Engineer: What is the target, and where is the site?

Analyst: It is a HicB family antitoxin from an Oscillospiraceae type II toxin-antitoxin system, possibly just one domain. The site spans strands, a neighbouring helix and loops. Structures and binding outcomes here, however believable, are computed rather than measured.

Engineer: The target sequence is MIYSYPGCFFQRPDGKYCVVFSDLNNLAAFGSSFDQALANAVNLLAGYIYNLIMKKERIPEPSDIQTLRPYVGDGYSRAFFQTVNVDVDEYAKYYYNSKTEATVTLPRWLEEYARREQIDISAVIQAYLTERYNKQHTVG

The starting 68-residue minibinder is RKVTMYVAFPDLDPNTLARVEIDLDTGAITARRTELEDVSNEEPDEKGEELPPETAAEAVEFAREALA

Modelled complex:
């Protein structure tokens, strides 16, 4: 699912690029180039939203980018606002692909069938979920 | 009156942030280590781990510049 938040981009006096998300507790990232700062900001945004989803916490509403200009302090003479988009599901796929355990409950006849046939239940679940994920991302 | 900012550093654990508090009345700025999962808490753990000194100094400088 894609999440979008306005980011305030500005450059420090030492030349580093910075990104701040005022809607998200002033989460901030920086980098030695614009591309690096943006990449770091995307990772930070995705990780923050992912953690909110996992904890089932309320996800803050993004501000209208035009309303942010009145709230920007005096240091924004070189600043600009740009929406940052992140696909949190794609983020999780690439950066949190370590294995975890889940408990499943099956009817006894089905568990006995799988055991007799030597069916790896974990492999079946993974194959199905992966296929369903790929269908939702139409490029797959 | 205080403003809080959370700064990510590329050289640190990706779940580790600098929690920067800026006192708008005095201009004092402090930085402490926090975890990304704790950012939504209004009252973070007071026993937050210390940041490396150079990282803490950079977080303070970043916050000062962001508010300038």
């Amino acid at each position: 699912m894609i999440y979008s938040y306005p980011g305030c981009f500005f450059q420090r006096p030492d030349g580093k690029y910075c990104v701040v998300f005022s809607d998200l507790n002033n989460l901030a990232a920086f980098g030695s180039s614009f591309d690096q700062a943006l990449a770091n900001a995307v990772n930070l945004l995705a990780g923050y939203i992912y953690n909110l989803i996992m904890k089932k916490e309320r996800i803050p509403e993004p501000s209208d980018i035009q309303t942010l200009r009145p709230y920007v302090g005096d240091g924004y003479s070189r600043a600009f606002f740009q929406t940052v988009n992140v696909d949190v599901d794609e983020y999780a796929k690439y950066y949190y692909n370590s294995k975890t355990e889940a408990t499943v409950t099956l009817p006894r006849w089905l568990e006995e069938y799988a055991r007799r046939e030597q069916i790896d239940i974990s492999a079946v679940i993974q194959a199905y979920l992966t296929e369903r994920y790929n269908k939702q991302h139409t490029v797959g | 009156r205080k403003v809080t900012m959370y700064v990510a550093f590329p050289d640190l654990d990706p779940n580790t942030l600098a929690r920067v508090e800026i006192d708008l009345d005095t201009g004092a700025i402090t930085a402490r280590r926090t975890e990304l999962e704790d950012v939504s808490n209004e009252e973070p753990d007071e026993k937050g781990e210390e940041l490396p000194p150079e990282t803490a100094a950079e977080a303070v400088e970043f916050a000062r510049e962001a508010l300038a």

Gain, loss or no change from binder mutations E54A and V60I?

Analyst: A predicted gain, so this mutant becomes the incumbent. Neither original helix residue holds a lasting contact. In a shifted pose, A54 meets target Y76 and I60 rests against target C18, A28 and F30. Added nonpolar contact plausibly outweighs the salt bridges binder E58 loses.

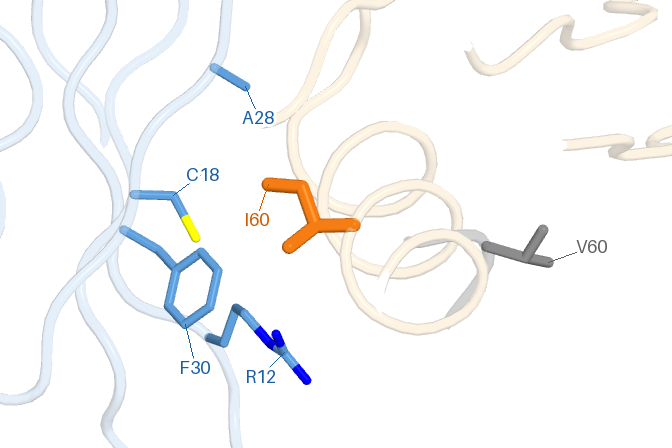
V60I near target R12, C18, A28 and F30, with the old binder overlaid on the new pose; old side chains are gray, new ones orange and target residues blue. Throughout, dashed lines are the polar contacts of just the one model drawn; the text counts only contacts that most of the models share.

Engineer: Say whether Y6L with E37R raises binding.

Analyst: It doesn't; predicted binding is flat, and the incumbent stays. Strand residue 6 keeps its packing and its backbone pairing with target N26 and A28. Loop residue 37 still hydrogen-bonds to target K55 through its backbone, which may explain why reversing its charge is tolerated.

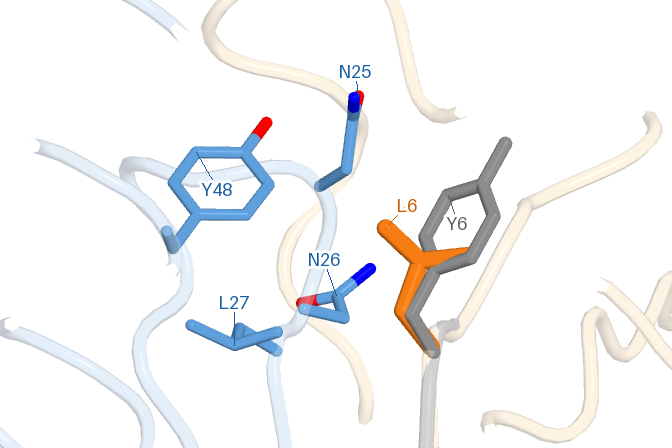
Y6L beside target N25, N26, L27 and Y48.

Engineer: Would E50I hurt the binder's grip?

Analyst: No, it should improve it, and it is carried forward. Both side chains at this loop position lie against target F81, but an aromatic ring probably suits a hydrocarbon neighbour better than a carboxylate. Binder L51 also gains contact with target N26.

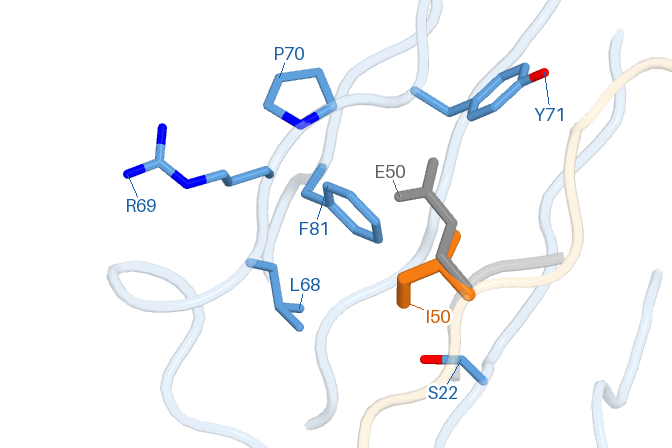
E50I with target S22, L68, Y71 and F81.

Engineer: Do A8G, N15D and R64E undermine what the incumbent does well?

Analyst: No, they are predicted to build on it, and all are kept. Strand residue 8 loses target L44 but retains backbone pairing with target A28. Loop residue 15 goes from grazing target Y96 to hydrogen-bonding with Y95. On the helix, R64 sits near the similarly positive target K16, whereas E64 forms salt bridges with target R12 and K16 and touches F30. Charge matching is an appealing explanation, though no mutation is isolated.

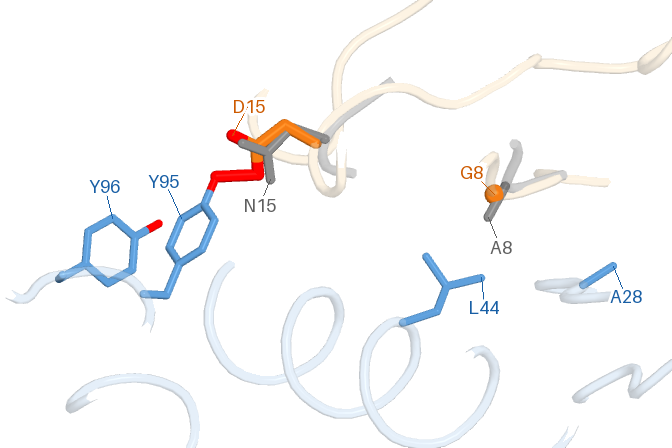
A8G and N15D with target A28, L44, Y95 and Y96.

Engineer: Is E43D with I50V better, worse or the same?

Analyst: The same, by prediction, so neither is adopted. Loop residue 43 stays clear of the target either way. Valine still reaches target F81, suggesting a smaller hydrophobe suffices.

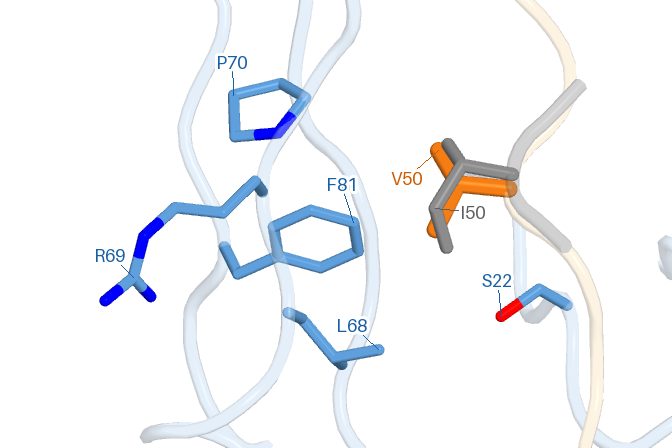
I50V near target S22, L68, P70 and F81.

Engineer: Gain, loss or no change from L12A, S40Y and N41P?

Analyst: A computed gain, giving a new incumbent. All are in loops, and residue 12 has no lasting contact before or after. S40 only brushes target N25 and E57; Y40 lies against K55 and E57, with a backbone hydrogen bond to N25. P41 keeps target L52 and P60 and swaps a hydrogen bond to E57 for packing. A broad ring beside a rigid proline may seat this loop better.

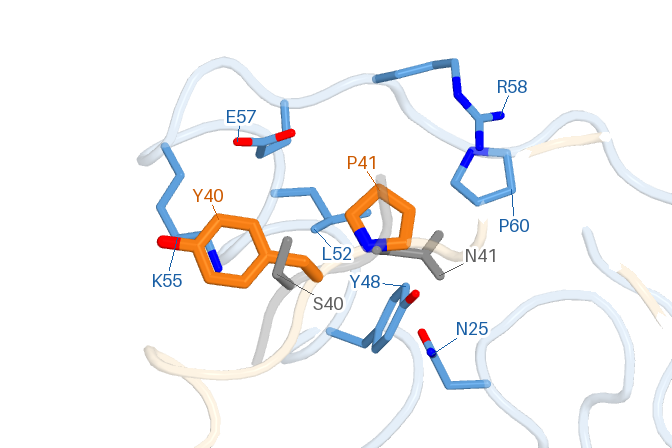
S40Y and N41P among target N25, L52, K55, E57 and P60.

Engineer: Say whether F9A, T30N and P44K raise binding.

Analyst: They don't; predicted binding falls sharply, and they are dropped. In the incumbent, loop residue F9 skims target F30, strand residue T30 is off the interface, and loop residue P44 leans on target R58. Lysine might repel that arginine, but the mutant cannot be placed reliably, so the cause stays open.

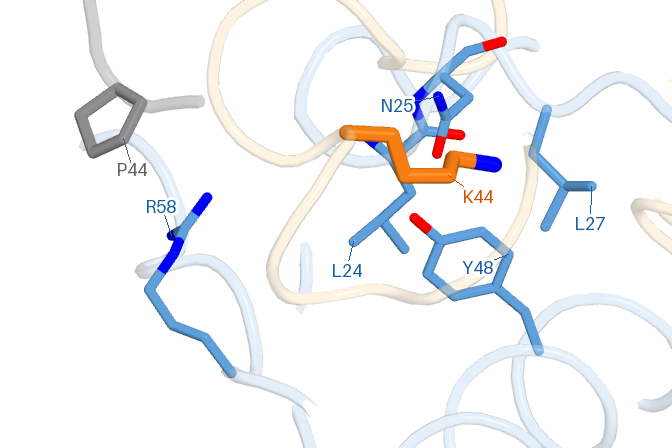
P44K overlaid on the incumbent's pose, near target N25, Y48 and R58.

Engineer: Would D38E, E42R and L51H hurt the grip?

Analyst: Yes, they should weaken it greatly, so the incumbent stands. Among these loop residues, 38 remains marginal at target K55. Residue 42 gains a hydrogen bond to target N25 but loses its backbone bond to R58. Residue 51 leaves target N26 and merely brushes Y71. Positive charge near R58 or the lost leucine could be responsible.

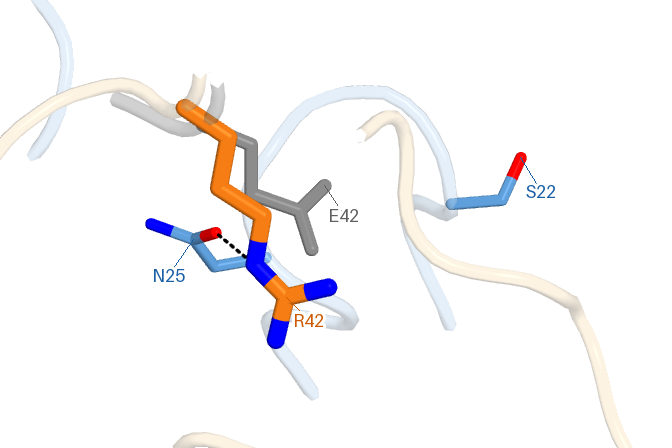
E42R beside target S22 and N25.

Engineer: Do G8P, P14V and I50T undermine the incumbent?

Analyst: Yes, severely in the prediction, and none is kept. P8 touches target A28 and F30 but loses the backbone bond to A28, consistent with proline lacking an amide hydrogen. Loop residue 14 loses a faint contact with target Y91, and T50 offers target F81 a more polar surface. Broken strand pairing is a plausible, unproven cause.

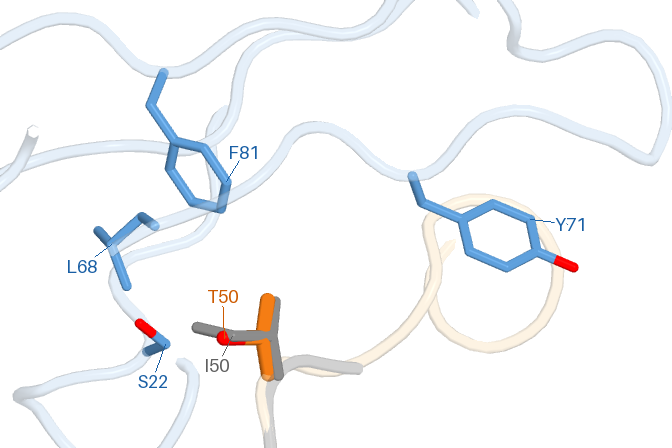
I50T near target S22, L68, Y71 and F81.

Engineer: Is E37A better, worse or the same?

Analyst: The same in the model, so the incumbent remains. The backbone bond to target K55 survives, suggesting the glutamate side chain adds little.

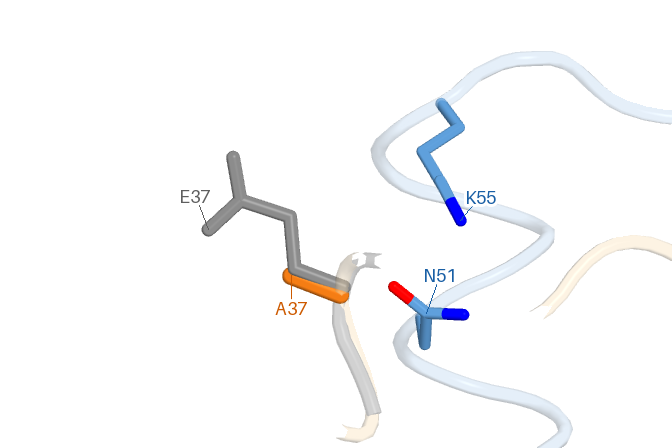
E37A beside target N51 and K55.

Engineer: Gain, loss or no change from Y40D and E61A?

Analyst: A predicted loss, so both are set aside. D40 gives up tyrosine's packing against target K55 and E57 and the backbone bond to N25; its charge may also disfavor E57. Helix residue 61 sheds an acid near target D14, but also most of its contact with R12.

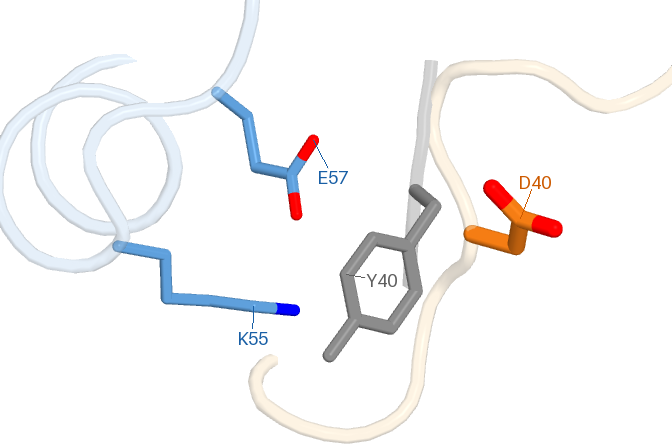
Y40D beside target K55 and E57.

Engineer: Say whether E37M, L51A and P53K raise binding.

Analyst: They don't; computed binding drops steeply, and the incumbent holds. M37 retains the backbone bond to target K55, while A51 loses N26. On the helix, P53 nestles among target F10, Y71 and Y76, but K53 contacts C8 instead. Lost packing at 51, 53 or both is the likely cost.

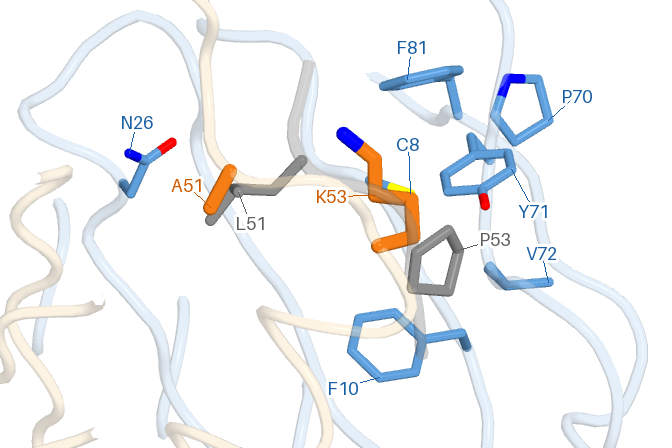
P53K and L51A with target C8, F10, N26 and Y71.

Engineer: Would V7W, P53L and E64Q hurt the grip?

Analyst: Yes, a large weakening is expected, so they are discarded. The originals supply V7's contact with target F30, P53's aromatic contacts and E64's salt bridges. Extra bulk or lost charge might matter, but without a trustworthy pose the contacts cannot say.

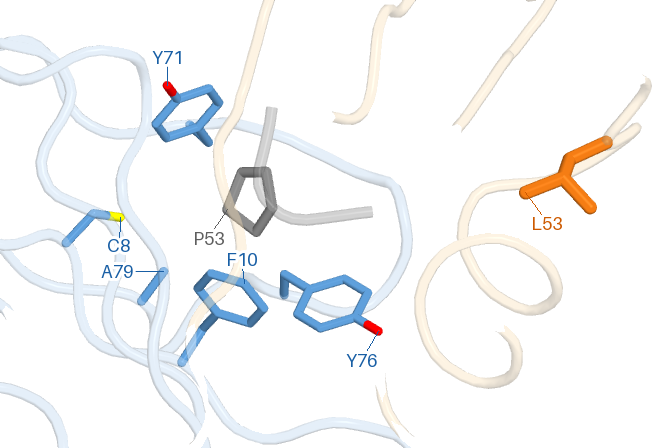
P53L overlaid on the incumbent's pose, near target F10, Y71 and Y76.

Engineer: Do Y6W and P53A undermine the incumbent?

Analyst: Yes, heavily by prediction, and neither is retained. W6 adds contact with target L27 but loses backbone pairing with N25. A53 keeps target F10 and Y76 but loses Y71. Proline may fit best there, although tryptophan could equally be disturbing the strand.

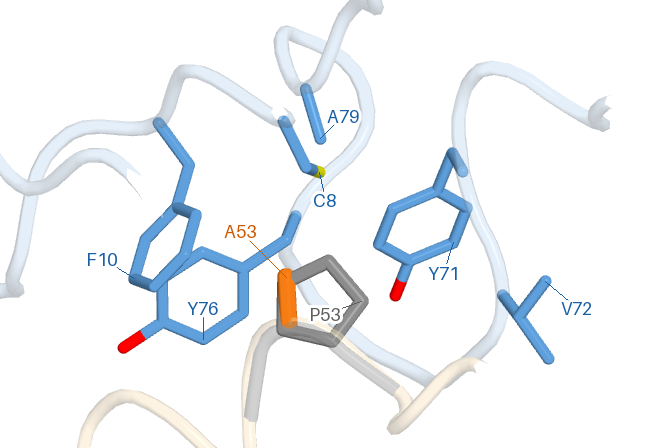
P53A among target F10, Y71 and Y76.

Engineer: Is E37A with E61A better, worse or the same?

Analyst: Predicted to be the same, leaving the incumbent in place. A37 keeps its backbone bond to target K55, and A61 scarcely reaches target R12. Backbone bonds from binder L36 and V39 to target N51 disappear without evident cost.

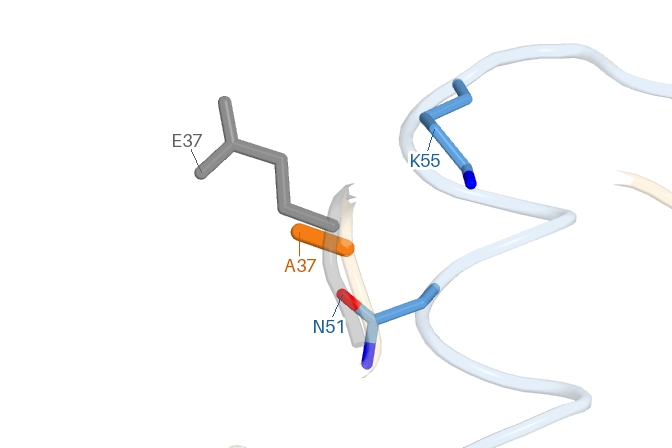
E37A with target N51 and K55.

Engineer: Gain, loss or no change from E61A alone?

Analyst: No predicted change, so it isn't adopted. Losing contact with target R12 may offset relief from repulsion by D14, which binder E64 now approaches. This points to Y40D as the source of the earlier paired loss.

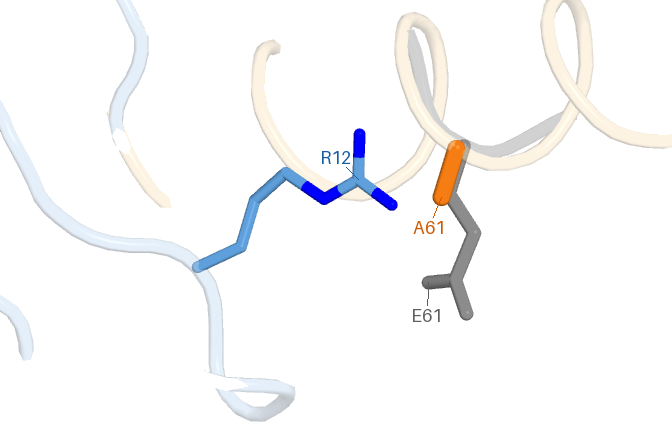
E61A beside target R12.

Engineer: Which design comes out best?

Analyst: The incumbent carrying A8G, L12A, N15D, S40Y, N41P, E50I, E54A, V60I and R64E. It is predicted to bind far better than the start, with a confidently modelled interface. Its sequence is RKVTMYVGFPDADPDTLARVEIDLDTGAITARRTELEDVYPEEPDEKGEILPPATAAEAIEFAEEALA

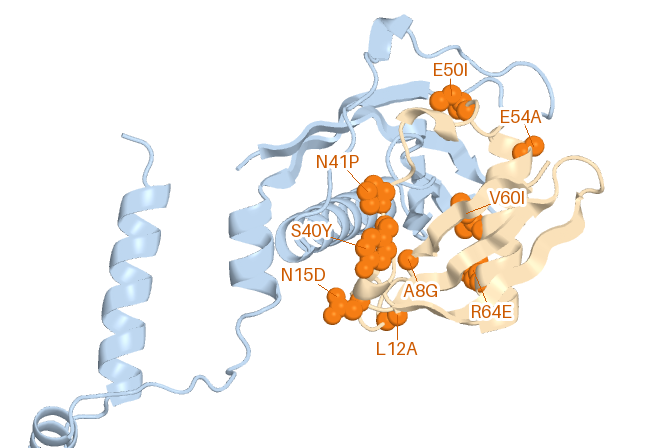
The final complex, with target pale blue, binder pale orange and side chains that differ from the start as orange spheres.

Engineer: What does this target want from a binder?

Analyst: The predictions favor a strand at binder positions 4 to 8 pairing with target N25 to A28. In the loop, they favor tyrosine at 40 against target K55 and E57, proline at 41 against L52 and P60, and isoleucine or valine at 50 against F81. On the helix, they favor proline at 53 and alanine at 54 by the target's aromatic cluster, isoleucine at 60 against C18, A28 and F30, and an acid at 64 facing R12 and K16. Binder positions 37 and 61 look tolerant.

They disfavor aspartate at 40 and, less certainly, proline at 8, positive charge at 42 or 44, and replacing L51 or P53. Those warnings, like most of the preferences, rest on combined mutations.